# Nanobody edits at a modelled interface with L factor

The target is bacterial L factor.

Target sequence: MLKNALATLAQAQEESLGDNKPADDLLNLEGLDRDMAFKLAARGVCTLEDLADQGIDDLADIEGLTDEKAGELIMAARNICWFGDEA

Starting nanobody, numbered sequentially along the chain: QVQLVESGGGLVQPGGSLRLSCAASGSSGYIFIMGWYRQAPGEQRESVASMKSSGNTDYADSVKGRFTISRDNAKNTVALQMNSLKPEDTAVYYCHANVLGRRANEDYWGQGTQVTVSS

Computed backbone of the complex, before any changes:
């Protein structure tokens, strides 16, 4: 009984945290809070390069993310990934 | 794709004023930056003023204090109030819009409007 409940909880947590965890470079992006980093990762946007590849329309339905903030984050990621030598 | 239509150019005396307007239309998603560039004959196109959708502005040093950019995000319009105009402001002024598309910065340009400052 308890073992089965723990196994079910562990499976649910593993499924919610599977391959969709924010990478360190995404977590370290200035202006991006931790909660938003996990929301991005849940959508498959896990690295800074993933974020740089997004258009604003790709992020339009994420809770707590305005189009203005999404644009700032995407541009910040592009400045690092496409034009910068350092994070 | 975005189409940009400028208006408001013309001939004005030194010290005068003009107001440029630009309207964006079409289906290209969210316009992140709108602004103005200019190009005089024989010169490269240069940035004059820009405004992000957040309201953050950037101005060329040569126009600070004389030009003011404003933007209406709901109507996708941008305007440039140009005061204390000088002969060196003579140029074709181009409206500019930037859309953050997937895997690309997408830049759109108007056809230009002539501003001439001459006595």
């Amino acid at each position: 009984m308890l073992k089965n409940a723990l196994a079910t909880l562990a499976q649910a947590q593993e499924e919610s945290l599977g391959d969709n965890k924010p990478a360190d470079d995404l977590l370290n992006l200035e202006g991006l809070d931790r909660d938003m980093a996990f929301k991005l990762a849940a959508r498959g946007v896990c690295t800074l390069e993933d974020l740089a590849d997004q258009g604003i329309d790709d992020l339009a339905d994420i809770e707590g993310l305005t189009d203005e903030k999404a644009g700032e984050l995407i541009m910040a990621a592009r400045n690092i990934c496409w034009f910068g030598d350092e994070a | 794709q975005v189409q940009l239509v400028e208006s408001g150019g013309g001939l004005v005396q030194p010290g005068g004023s003009l107001r440029l307007s630009c309207a964006a239309s079409g289906s290209s998603g969210y316009i992140f930056i709108m602004g103005w560039y200019r190009q005089a004959p024989g010169e490269q196109r240069e940035s004059v003023a820009s405004m992000k959708s957040s309201g953050n502005t950037d101005y060329a040093d040569s126009v600070k204090g004389r030009f003011t950019i404003s933007r209406d995000n709901a109507k996708n319009t941008v305007a440039l109030q140009m005061n204390s105009l000088k002969p060196e402001d003579t140029a074709v002024y181009y409206c500019h819009a930037n859309v953050l598309g997937r895997r690309a910065n997408e830049d759109y340009w108007g056809q230009g409007t002539q501003v001439t400052v001459s006595s």

All structures here are computed, and each outcome reflects a prediction about the interface rather than a measured affinity.

## The CDR loops and the target's acidic residues

Step 1 combines S54H in CDR2 with R103Y in CDR3, and the calculation strongly disfavors the pair. In the starting design, binder S54 grazes target E68 and E72, while binder R103 lies against target D53 and shares a backbone hydrogen bond with it. The variant cannot be placed reliably on the target, so its contacts are unknown and neither edit can be singled out. The starting design remains the current lead.

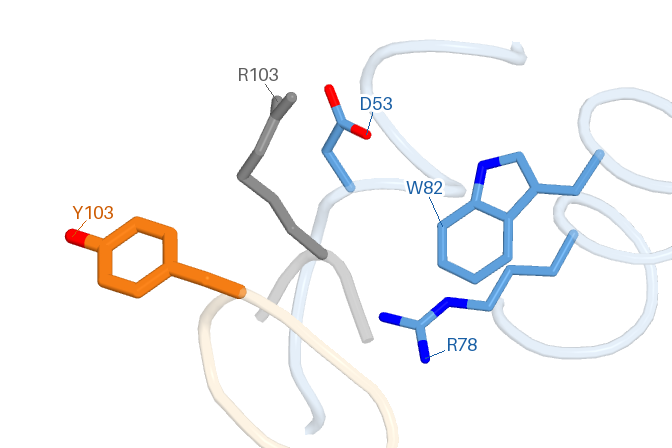
R103Y is laid onto the earlier pose near target D53, R78 and W82, with the old side chain gray, the new one orange and target residues blue. The close-ups each come from a single predicted structure, whose polar contacts are dashed; the discussion ignores those that don't recur across predictions.

Step 2 makes G29K in CDR1 and G101L in CDR3, and predicted affinity increases. Binder G29 hardly reaches target D57, whereas K29 forms a salt bridge with it. Binder L101 keeps the glycine's backbone hydrogen bond to target R78, and binder S54 settles against target E68. The new charge pair is a plausible cause, although the edits are not tested separately. Both enter the current lead.

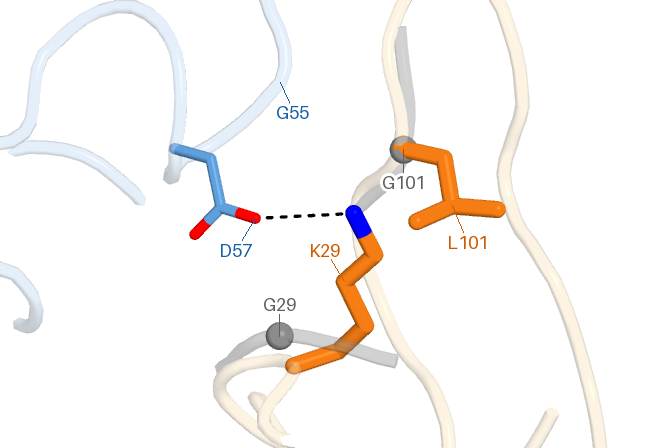
G29K and G101L are shown with target G55 and D57.

In step 3, Y30H in CDR1 outperforms the current lead in silico. The tyrosine rests against target I56 and D67, and the histidine touches E68 as well. Binder S54 trades its contact with target E68 for a hydrogen bond to E72. A smaller polar ring may fit this acidic patch more easily and let CDR2 adjust. H30 is retained.

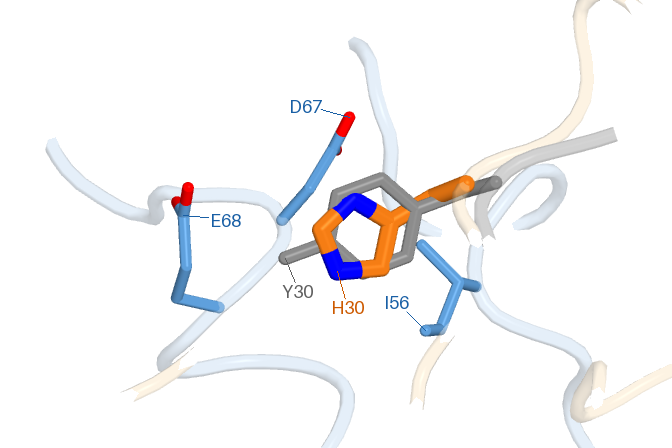
Y30H is shown with target I56, D67 and E68.

## The periphery of CDR1 and CDR3

Step 4 introduces S28D in CDR1, which is favored by the calculation. Neither serine nor aspartate makes a persistent contact with the target, so the contacts do not explain the gain. An effect on loop shape is possible. D28 is carried forward.

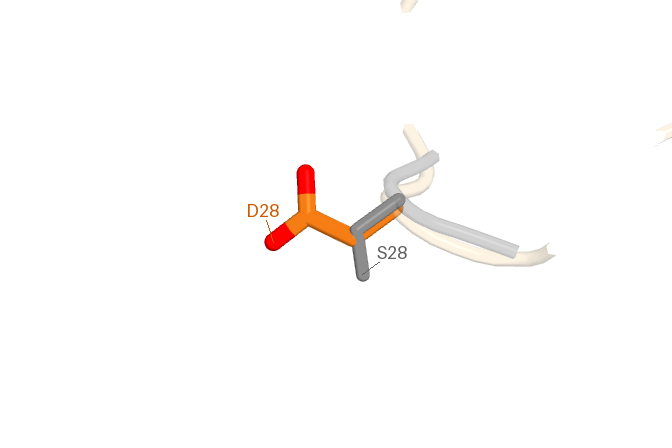
S28D is shown, with no target residue close enough to be drawn.

With N98L in CDR3, step 5, predicted affinity increases. This position also lacks steady target contact before and after the edit, but binder N105 now leans on target M75. The nonpolar leucine may act indirectly by supporting the loop. The current lead now carries S28D, G29K, Y30H, N98L and G101L.

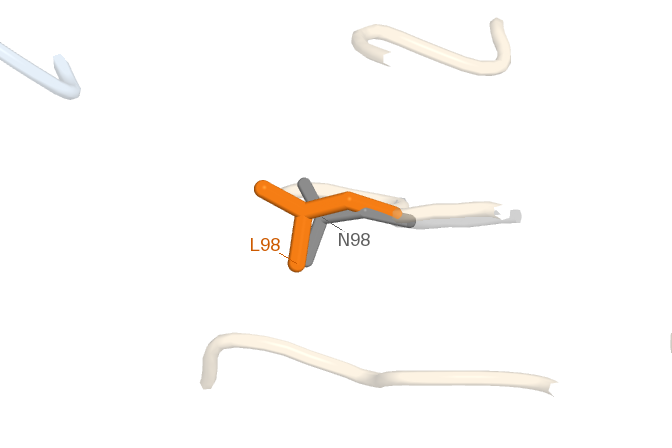
N98L is shown, with no target residue within drawing range.

## CDR3 along target I56, D53 and R78

Step 6 pairs K29I in CDR1 with L100T in CDR3 and underperforms by a wide margin in silico. In the current lead, binder K29 pairs with target D57. Binder L100 sits against target I56, G71, I74 and M75 and makes a backbone hydrogen bond with I56. The variant has no dependable binding pose. Isoleucine cannot form the salt bridge, and threonine is short and polar for a hydrophobic patch, so either edit or both could be responsible. Neither is kept.

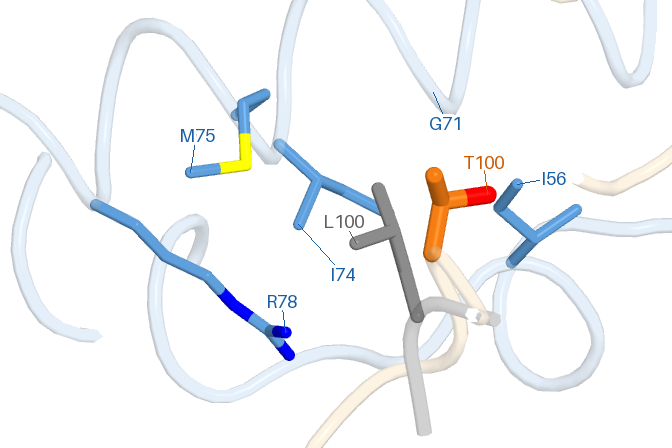
L100T is superimposed on the earlier pose with target I56, G71, I74, M75 and R78.

Step 7, R103K in CDR3, leaves predicted affinity essentially unchanged. Lysine preserves the backbone hydrogen bond and close contact with target D53, but loses the salt bridge that the arginine makes there in the current lead. That charge pair therefore seems dispensable. R103 stays.

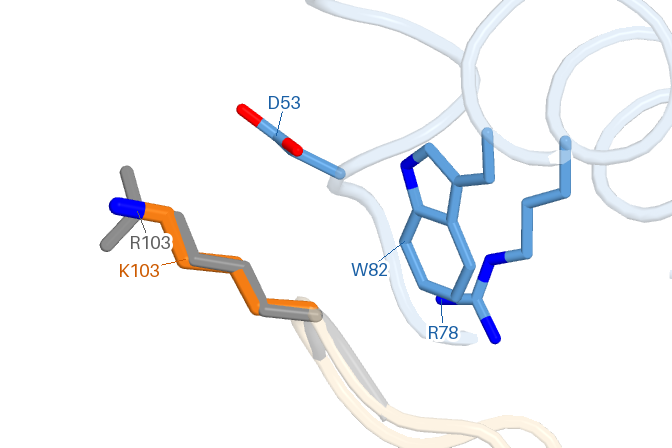
R103K is shown with target D53, R78 and W82.

The calculation is similarly indifferent to A104M in CDR3, step 8. Both residues hydrogen-bond to target R78 through the backbone, and the longer side chain adds no steady contact. Binder N105 loses touch with target M75 at no evident cost. The edit is not adopted.

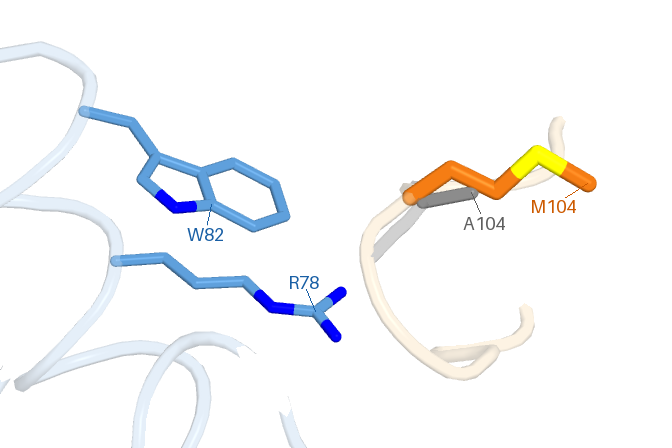
A104M is shown with target R78 and W82.

## Around target E68, E72 and M75

Step 9 changes CDR2 with S53R and S54F, and predicted affinity decreases sharply. Binder R53, like the serine, only brushes target E68. Binder F54 lies against E68 but has no hydroxyl to maintain the hydrogen bond to target E72, and binder K52 also loses its salt bridge with E72. Binder H30 gains a hydrogen bond to target D67 while leaving I56 and E68. The added bulk may displace both loops, and the pair is dropped.

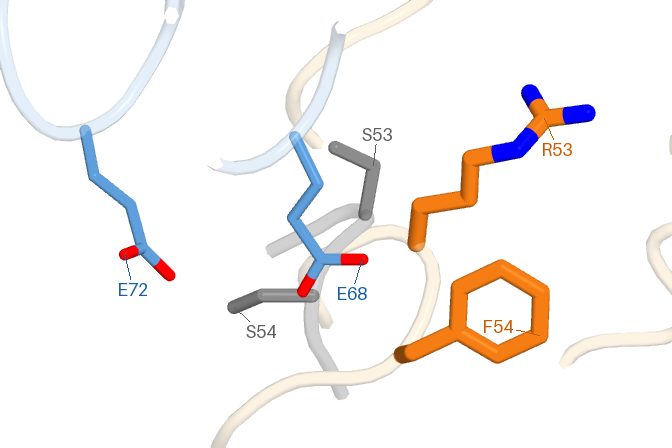
S53R and S54F are shown with target E68 and E72.

Step 10 combines S53Y in CDR2 with N105M in CDR3 and is strongly disfavored by the calculation. Binder Y53 presses against target D67 and E68, where serine had only a faint contact with E68. Binder M105 keeps target M75 and reaches F83, but gives up the asparagine's hydrogen bond to R78. Elsewhere, binder S54 meets target E68, binder H30 shifts from target D67 and E68 to D57, and the K29 salt bridge breaks. The new contacts apparently fail to offset these losses, and neither edit is kept.

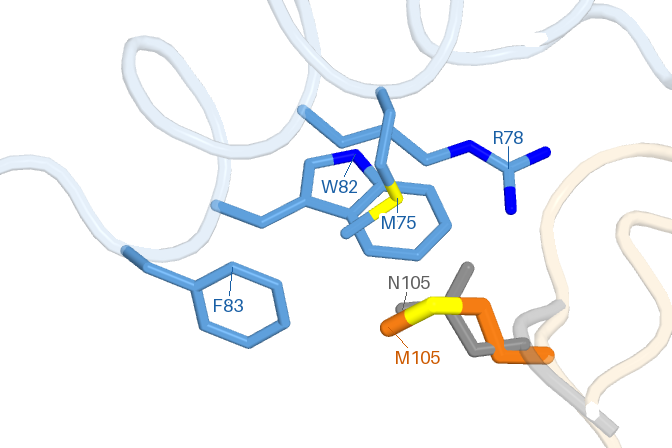
N105M is shown with target M75, R78, W82 and F83.

## The tip of CDR3 near target D53 and D58

In step 11, R102Y in CDR3 performs about as well as the current lead in silico. The arginine's salt bridge with target D58 gives way to a tyrosine contact with target D53. Either the interactions are comparable or neither contributes much. R102 remains.

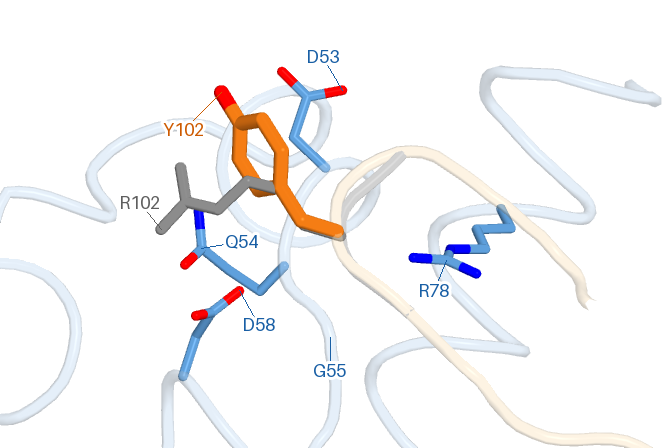
R102Y is shown with target D53, Q54, G55, D58 and R78.

Step 12 makes R102K and R103N in the same loop, with little change in predicted affinity. Binder K102 lies against target D58 and preserves the salt bridge. Binder N103 retains only the backbone hydrogen bond to target D53, and binder N105 leaves target M75. As with R103K, the main chain seems to matter more than the side chain at position 103. The current lead is unchanged.

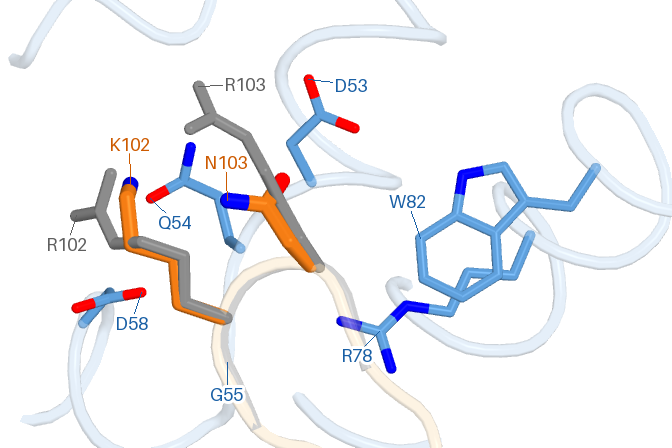
R102K and R103N are shown with target D53, D58 and R78.

## The target helix from E68 to R78

Step 13 pairs F32S in CDR1 with S54R in CDR2, and predicted affinity decreases steeply. Binder F32 spans target I56, G71, E72 and M75, whereas serine merely skims I56 and G71. Binder R54 lies along target E68 and E72, loses the serine's hydrogen bond, and brings a positive charge close to target K69. Contact with target M75 passes from binder N105 to I33. Lost hydrophobic cover and charge repulsion may both contribute, and the pair is discarded.

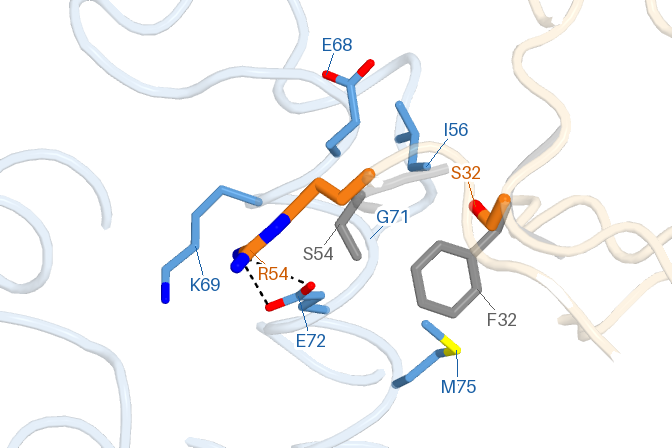
F32S and S54R are shown with target I56, E68, K69, G71, E72 and M75.

Step 14 tests S53Y alone in CDR2, and the calculation strongly disfavors it. Tyrosine makes fuller contact with target E68 than serine does, but binder H30 loses E68 and binder S54 loses its hydrogen bond to target E72. The ring probably crowds its neighbors. Because this edit produces a large loss by itself, step 10 does not establish that N105M is harmful. S53 stays.

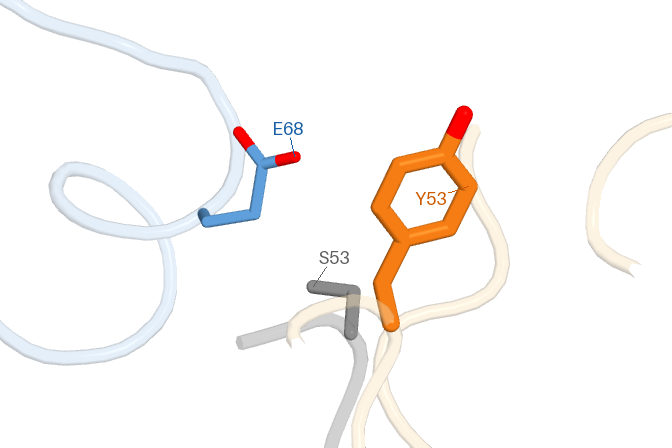
S53Y is shown with target E68.

F32L in CDR1, step 15, greatly underperforms in silico. Leucine still touches target G71 and M75, but no longer I56 or E72. The salt bridge from binder K52 to target E72 disappears, as does the contact of binder N105 with target M75. Hydrophobicity alone appears insufficient here, and F32 is retained.

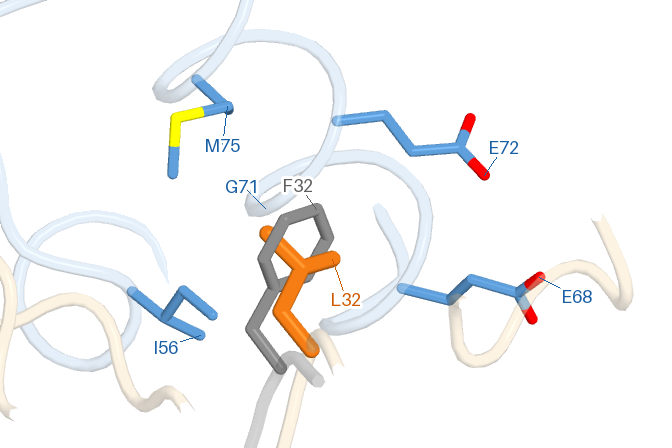
F32L is shown with target I56, E68, G71, E72 and M75.

Step 16 introduces L101R in CDR3, and predicted affinity decreases. The backbone hydrogen bond to target R78 persists, and arginine gains no salt bridge. Binder N105 leaves target M75, but this also happens in neutral steps, so the contacts do not account for the decline. L101 stays.

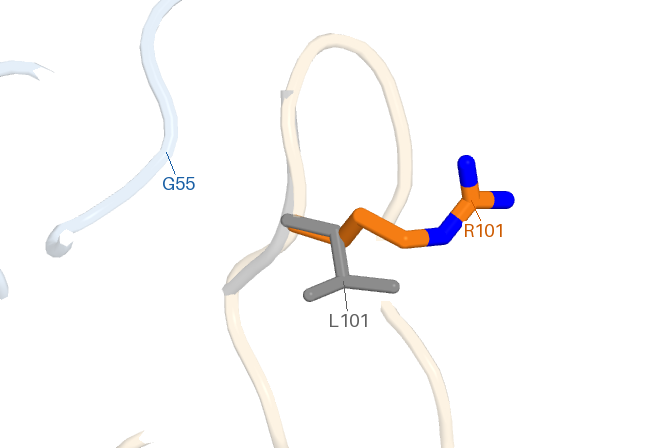
L101R is shown with target G55.

Step 17, F32M in CDR1, is heavily disfavored by the calculation. Methionine reaches the same target residues as phenylalanine: I56, G71, E72 and M75. However, binder K52 and S54 lose their polar bonds to target E72, and binder N105 loses target M75. A flexible chain may position the neighboring loops less well than a rigid ring does. The edit is set aside.

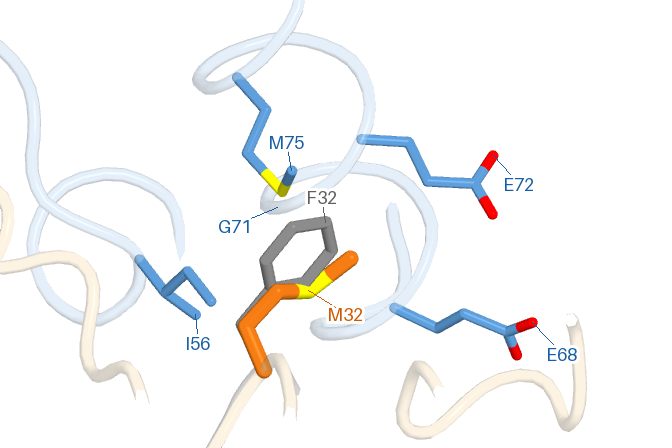
F32M is shown with target I56, E68, G71, E72 and M75.

Step 18 combines S54Y in CDR2 with L101T in CDR3, giving a large decrease in predicted affinity. Binder Y54 rests on target E68 instead of hydrogen-bonding to E72. Binder T101 keeps the backbone bond to target R78, while N105 loses target M75. The result fits the other variants with a bulky residue at position 54, although each includes a second edit that could contribute. The pair is not kept.

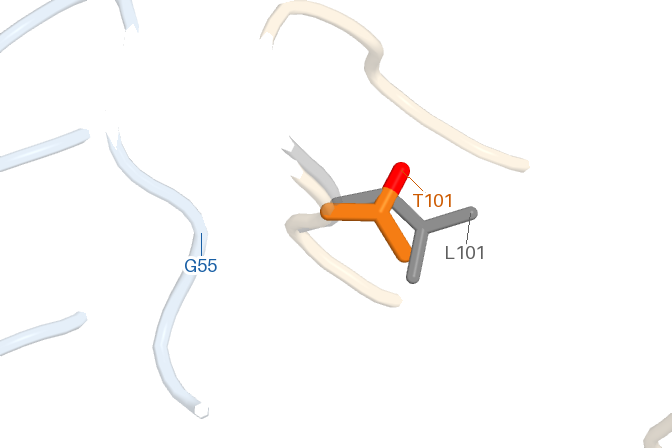
L101T is shown with target G55.

In step 19, F32H in CDR1 underperforms in silico, though less severely than leucine or methionine. Histidine keeps contact with target G71 and E72 but loses the hydrophobic I56 and M75. The series suggests that a flat ring is useful here and that a larger, nonpolar one fits best. F32 remains.

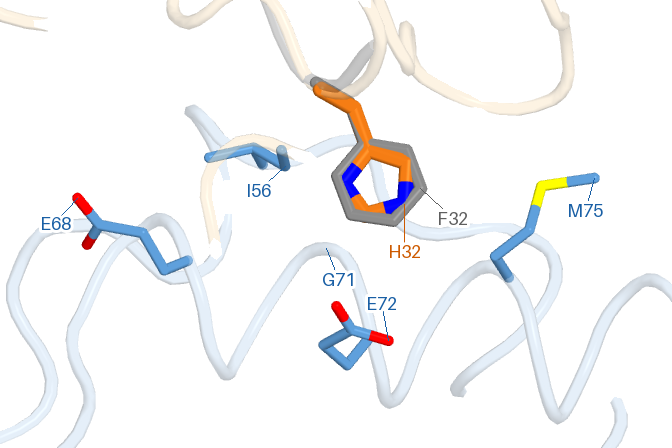
F32H is shown with target I56, E68, G71, E72 and M75.

## What the target asks of a binder

The best design overall is the lead reached in step 5, carrying S28D, G29K, Y30H, N98L and G101L. It far outperforms the starting nanobody in silico, and its interface is predicted with confidence.

Final sequence: QVQLVESGGGLVQPGGSLRLSCAASGSDKHIFIMGWYRQAPGEQRESVASMKSSGNTDYADSVKGRFTISRDNAKNTVALQMNSLKPEDTAVYYCHALVLLRRANEDYWGQGTQVTVSS

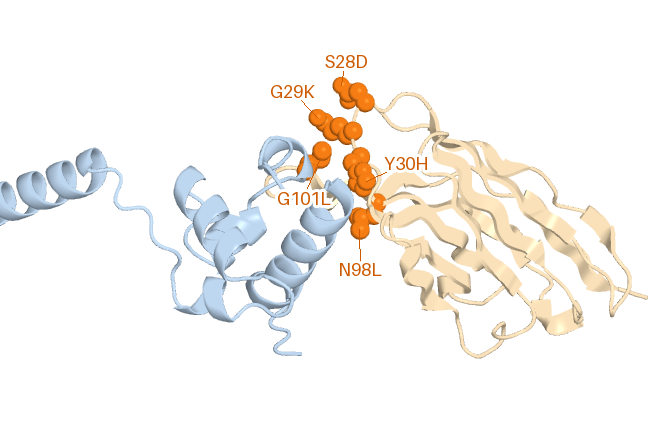
The final complex shows the target in pale blue, the binder in pale orange and the side chains that differ from the start as orange spheres.

The predictions favor nonpolar cover over target I56, G71, I74 and M75, supplied by binder F32 and L100. Phenylalanine beats every alternative tried at position 32, while the evidence for leucine at 100 comes from its contacts and a paired edit.

Around this core, the favored design meets the target's acidic residues with compact polar or positive side chains. Binder K29 pairs with target D57, binder H30 lies against target D67 and E68, and binder K52 and S54 engage target E72. Small serines appear to suit binder positions 53 and 54.

In the model, CDR3 holds on largely through backbone hydrogen bonds to target I56, D53 and R78, with binder N105 also bonding to R78. Binder positions 102 to 104 accept several side chains with no predicted gain. Binder D28 and L98 are favored despite making no steady target contact.

The predictions argue against replacing binder F32, placing arginine at 101, and adding bulk at 53 or probably 54. They also give no reason to add positive charge merely because the target is acidic, particularly near target K69.